# Recognizing a charged and hydrophobic site on a DUF6538 protein

A glutamate stands out on one helix of the target, a bacterial DUF6538 domain-containing protein, holding a negative charge just one turn from an isoleucine and a leucine. The binder is a helical miniprotein of 90 residues.

Target sequence: MGIMIKPTKDRNGTYYIRKAVPQELRPAIGKGELKRSLETKDLEQAKLKAPAALAEINAIIQNARAERTVTQDDTEVIASVWMTRILQQPELIKARYVQKYDEGYSLTADNGQLSECLRKCERADEADFRLVTQLMQSELEEALRWTPAVLTPAWRQKLAWRLAEHRLSTAEMYILDELPSYAAIIQ

Starting binder sequence: SELKEFFEKLLKKDDETQREMLKEMYEFMKKQGEKKGDKELLKRVEFIKKLDLRSGILYALLIFMHQVKKGDKELAEDFIEVVKEFAKRN

All structures and outcomes here are model predictions, untested by experiment.

That glutamate, Glu172, initially forms a salt bridge with the binder's Arg54. The binder's fourth helix runs across the site, while its first and fifth helices reach the target's C-terminal stretch. Each mutant is made from, and compared with, the best design so far, called the working design.

## F64L and K84M

The mutant with F64L and K84M is predicted to bind much worse. Binder Phe64 rests against target Ile185, and Lys84 against target Tyr182. A smaller side chain at 64 or the missing charge at 84 could be responsible, but the mutant cannot be placed reliably, and neither substitution is tested alone.

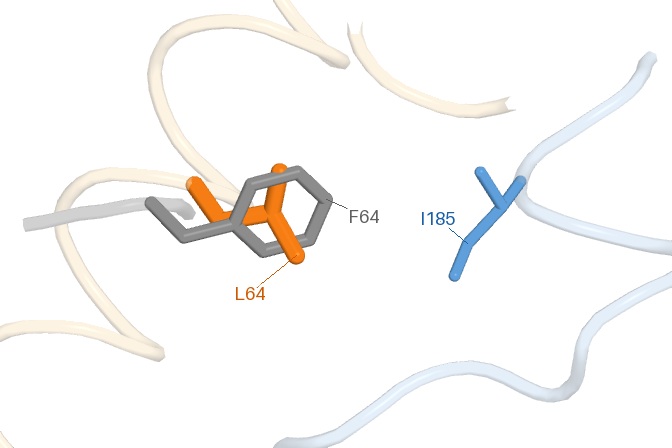
F64L beside target Ile185, with the old side chain in gray, the new one in orange and the target's residues in blue. Only one of the repeated predictions is pictured each time, with dashes for its possible hydrogen bonds; some don't hold up in repeat predictions, and the text doesn't count them.

## L62F

With L62F, the modelled interface deteriorates sharply. Leu62 fits against the target loop bearing Tyr101, Glu103 and Gly104. Phenylalanine is also hydrophobic, but its rigid ring may be too large for this spot, and no dependable binding geometry emerges.

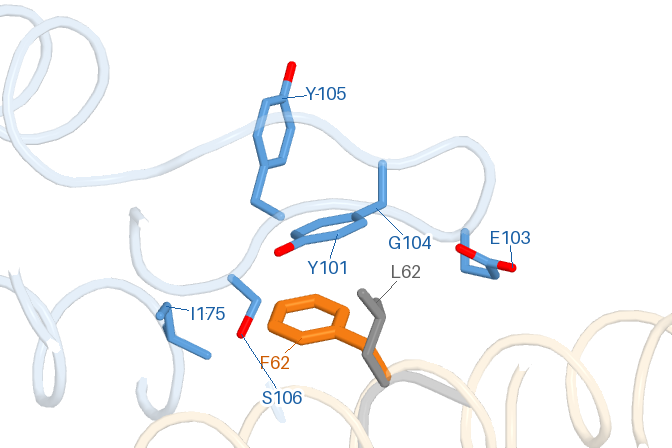
L62F overlaid on the working design's pose, near target Tyr101, Glu103 and Gly104.

## E2R and A76G

The pair E2R and A76G is strongly disfavored by the calculation. Glu2 lies against target Tyr182 and hydrogen-bonds to its backbone, whereas Ala76 only grazes target Ile185. Arginine cannot accept that bond through its side chain, and glycine may loosen the fifth helix. Either could explain the uncertain placement.

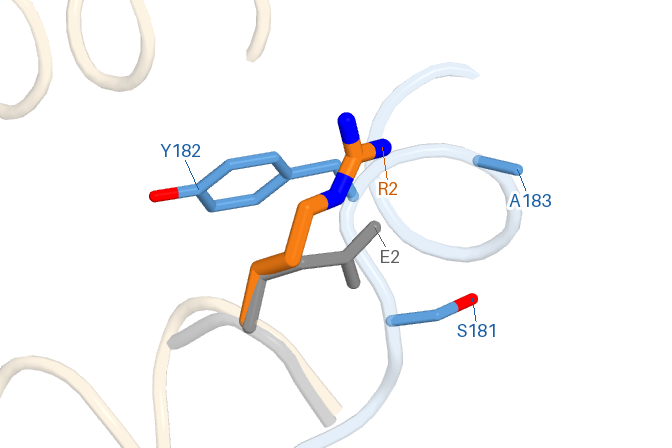
E2R overlaid on the working design's pose, near target Ser181, Tyr182 and Ala183.

## L11H

L11H makes the modelled interaction weaker. Leu11 leans on target Glu172. Histidine could in principle hydrogen-bond to a glutamate, but the complex is too uncertain to show this, and leucine's nonpolar shape may simply fit better.

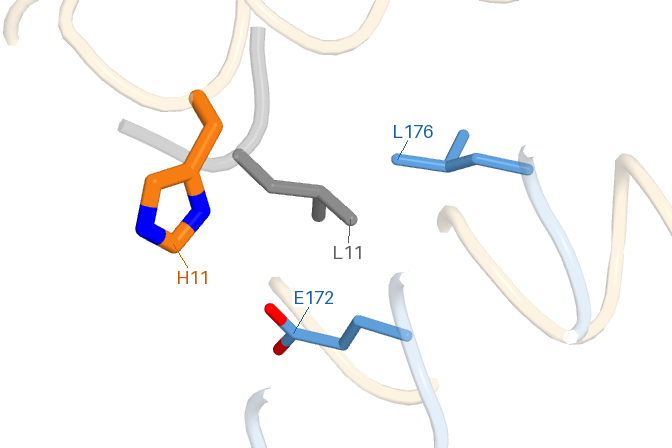
L11H with target Glu172 and Leu176.

## R54K

The R54K mutant is predicted to bind far worse. Arg54 pairs with target Glu172, despite the like charge of target Arg119 nearby. Lysine keeps the charge, yet the binder finds no clear position, which suggests that arginine's reach or its broad hydrogen-bonding group matters.

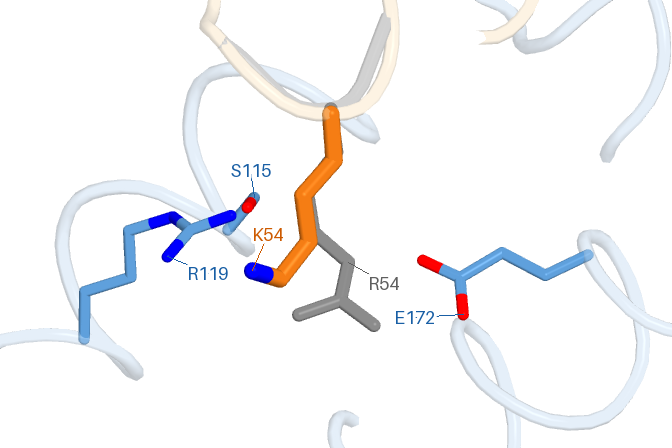
R54K overlaid on the working design's pose, among target Ser115, Arg119 and Glu172.

## E2I and D15Y

Combining E2I with D15Y greatly weakens the modelled interaction. Isoleucine's side chain cannot make Glu2's hydrogen bond to the backbone of target Tyr182, and tyrosine cannot replace Asp15's salt bridge to target Arg119. Either loss might leave the binding mode unresolved, as it is here.

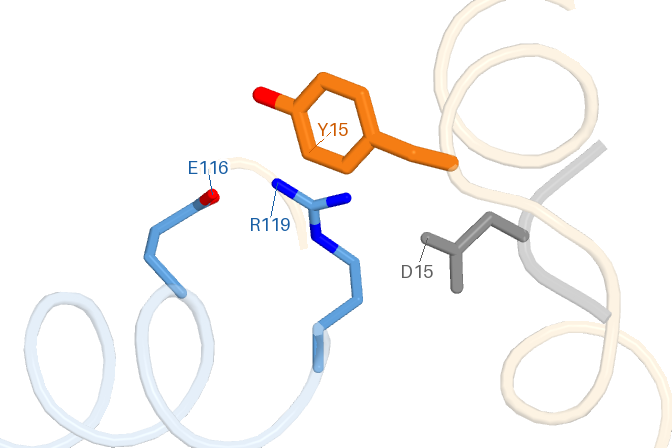
D15Y with target Glu116 and Arg119.

## S1N

With S1N, the modelled interface improves greatly. Ser1 hydrogen-bonds to the backbone of target Leu179 and Pro180 and touches Pro180 and Ser181. Asn1 retains the bond to Leu179 and the contact with Ser181. Its amide may suit this exposed backbone, although the contacts do not explain so large a gain. This mutant becomes the working design.

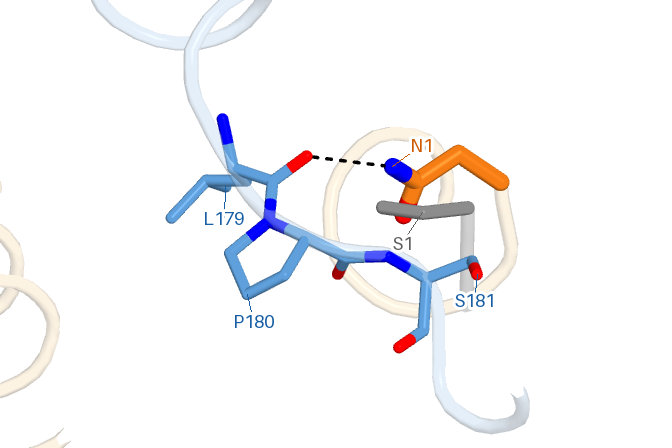
S1N with target Leu179, Pro180 and Ser181.

## L58H and L61I

The mutant carrying L58H and L61I is predicted to bind better. Leu58 sits among target Leu107, Glu172, Ile175 and Leu176. His58 keeps these neighbors, reaches target Ser106 and adds a hydrogen bond to Glu172. Ile61 covers target Leu179 as leucine did.

Elsewhere, binder Asp52 gains a hydrogen bond to target Ser115, and binder Glu8 shifts from target Met173 to Leu176, near the like charge of Asp177. Binder Asn1 and Arg44 lose some packing. Histidine plausibly suits a partly polar spot, but its contribution is not isolated. Both substitutions are carried forward.

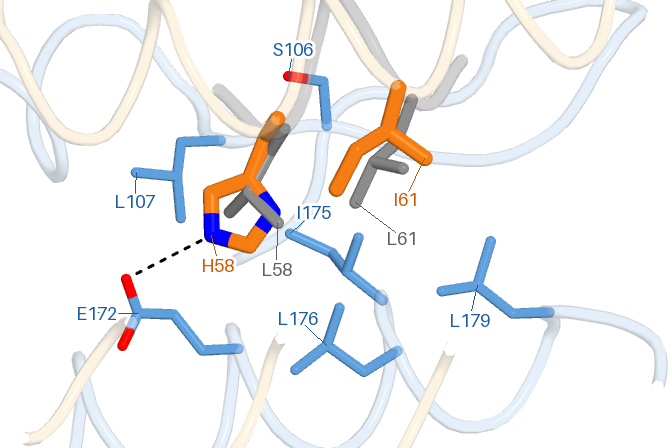
L58H and L61I with target Ser106, Leu107, Glu172, Ile175, Leu176 and Leu179.

## F7H and R44L

The calculation strongly disfavors F7H together with R44L. Phe7 makes a hydrophobic contact with target Leu176, and Arg44 forms a salt bridge with target Glu103. The first position becomes more polar and the second loses its charge. Without a trustworthy complex, the two effects cannot be separated.

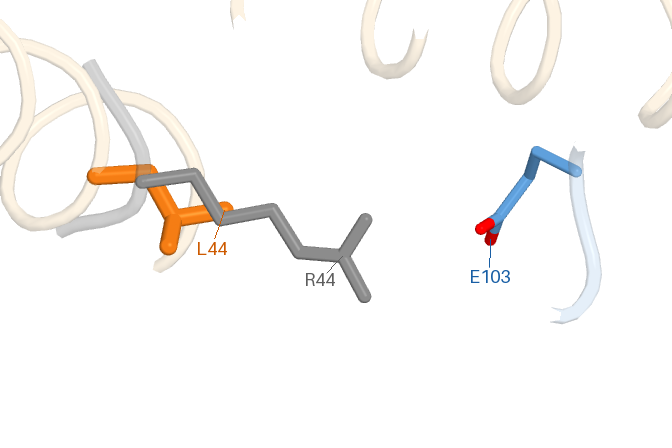
R44L overlaid on the working design's pose, beside target Glu103.

## R54W and K73L

R54W with K73L is predicted to bind much worse. Arg54 lies against target Ser115 and pairs with Glu172, while Lys73 hydrogen-bonds to the backbone of target Gln187. Both replacements are uncharged, and the binder's placement becomes doubtful. The result agrees with a need for arginine at 54, though K73L may contribute.

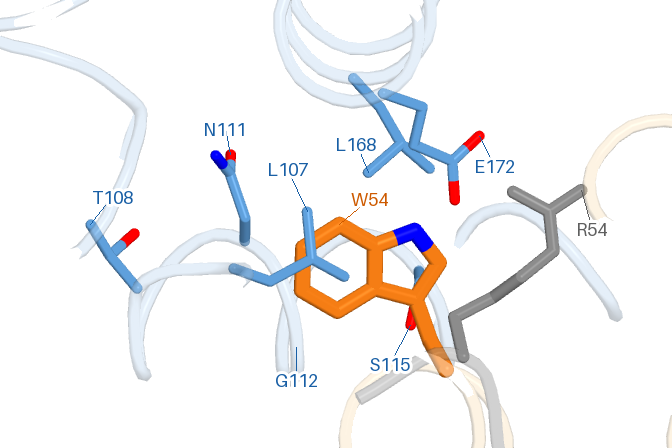
R54W overlaid on the working design's pose, near target Leu107, Ser115, Leu168 and Glu172.

## I61L and L62Q

On introducing I61L and L62Q, the modelled interface deteriorates. Leu61 still meets target Leu179, but Gln62 touches only target Tyr101, giving up Glu103 and Gly104. The binder also loses Arg44's salt bridge and Val68's contact with target Ile185, while its Lys69 and Lys73 pick up contacts with target Glu103 and Ile186. Poorer packing at 62 is a plausible cause, but not an isolated one.

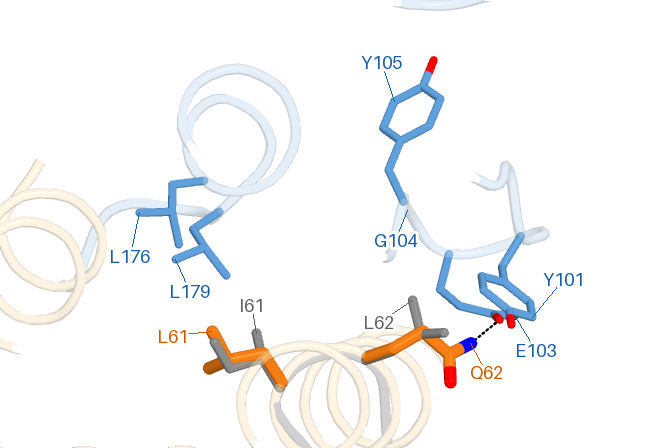
L62Q and I61L with target Tyr101, Glu103, Gly104 and Leu179.

## L11A and Y59F

The modelled interaction gets weaker with L11A and Y59F. Ala11 no longer reaches target Glu172, while Phe59 only brushes target Tyr101 and Ser106, as tyrosine did. Binder Lys69 gains a hydrogen bond to the backbone of target Asp102, but His66 loses one to target Glu103, and binder Glu8 and Arg54 lose packing. As with L11H, removing the leucine may be the costly step.

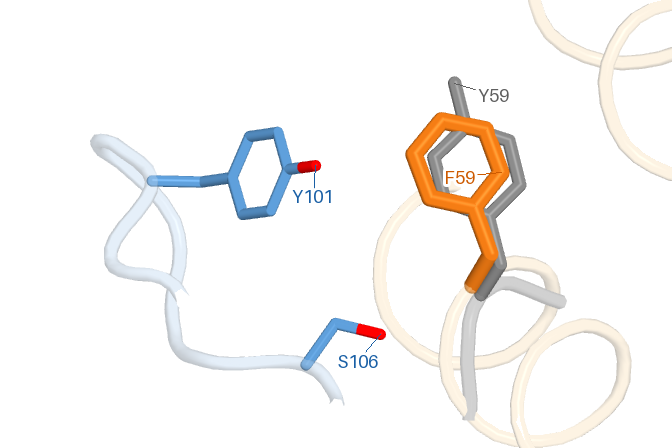
Y59F with target Tyr101 and Ser106.

## L3Y and E8I

L3Y combined with E8I is heavily disfavored by the calculation. Leu3 nestles among target Leu179, Tyr182 and Ile185, where tyrosine may be too bulky. Ile8 removes a negative charge near target Asp177, which looks helpful on paper, but the mutant yields no credible complex in which to judge it.

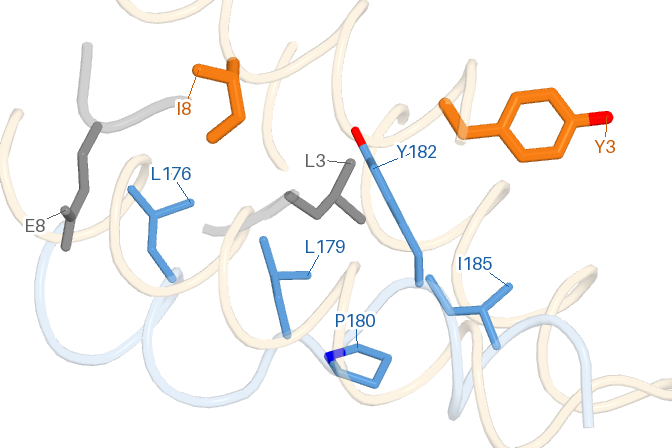
L3Y and E8I overlaid on the working design's pose, near target Leu176, Leu179, Tyr182 and Ile185.

## F7H and D15E

Paired with D15E, F7H is predicted to bind far worse, and the binding geometry is unresolved. Glutamate keeps Asp15's charge but could misalign the salt bridge to target Arg119. Both F7H mutants lose heavily, hinting that target Leu176 prefers a nonpolar neighbor at 7, although each has a second substitution.

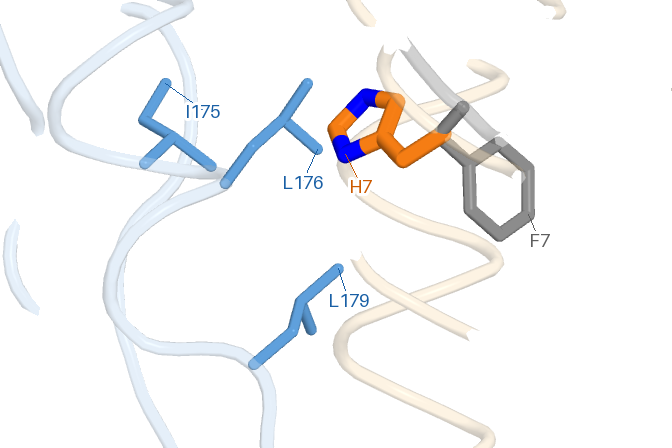
F7H overlaid on the working design's pose, near target Ile175, Leu176 and Leu179.

## L53A

L53A causes the modelled interface to deteriorate markedly. Leu53 lies along target Arg119, the partner of binder Asp15. Alanine's methyl group probably cannot supply that packing, though the complex is too poorly defined to confirm this.

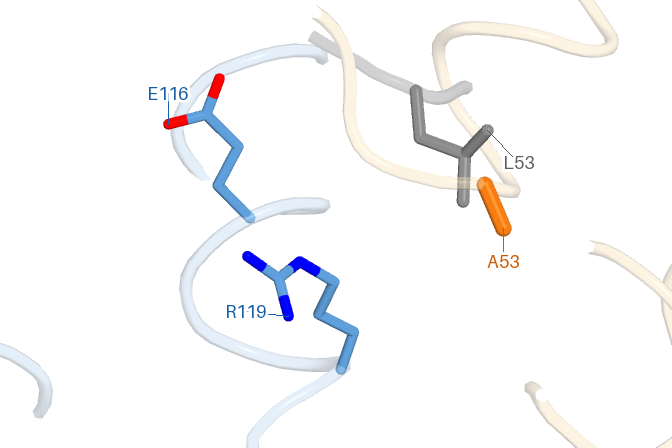
L53A with target Glu116 and Arg119.

## K50N and Y59M

The combination of K50N and Y59M is favored by the calculation. Neither lysine nor asparagine at 50 makes a lasting target contact, and Met59, like Tyr59, only skims target Tyr101 and Ser106. The contacts leave the gain unexplained. Both substitutions are kept.

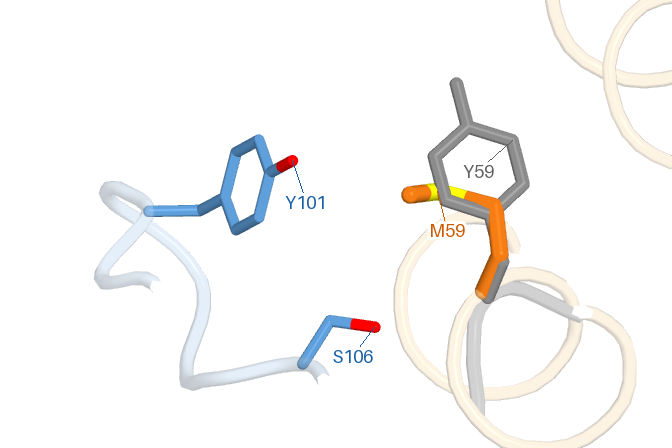
Y59M with target Tyr101 and Ser106.

## The resulting design

The best design overall carries S1N, K50N, L58H, Y59M and L61I. It is predicted to bind far better than the starting binder, with a confidently modelled interface.

Final binder sequence: NELKEFFEKLLKKDDETQREMLKEMYEFMKKQGEKKGDKELLKRVEFIKNLDLRSGIHMAILIFMHQVKKGDKELAEDFIEVVKEFAKRN

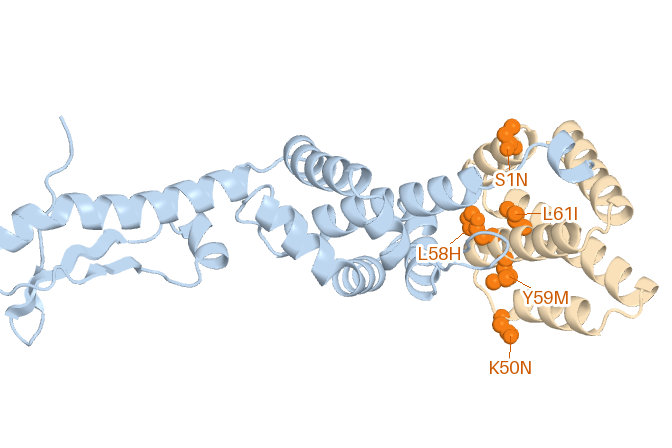
The final complex, with the target in pale blue, the binder in pale orange and the side chains that differ from the start as orange spheres.

## What the target wants from a binder

Around target Glu172, the predictions favor arginine at binder position 54 and leucine at 11. Histidine at 58, supported only together with Ile61, offers both packing and a hydrogen bond. Target Arg119 is best served by retaining Asp15 and Leu53, and the target loop from Tyr101 to Gly104 by Leu62.

Along the target's hydrophobic stretch from Leu176 to Ile186, the favored design keeps nonpolar side chains at 3, 7, 61, 64, 65, 68 and 80. The exposed backbone there takes hydrogen bonds from binder Asn1, the clearest single gain, and Glu2, while binder Lys4 pairs with target Asp177.

The predictions argue against lysine at 54, phenylalanine at 62, alanine at 53 and histidine at 11, each tested alone. Paired substitutions also caution against a polar residue at 7, extra bulk at 3 and removing the acids at 2 and 15. At this site, matching a residue's charge or hydrophobicity appears insufficient unless its size and shape fit too.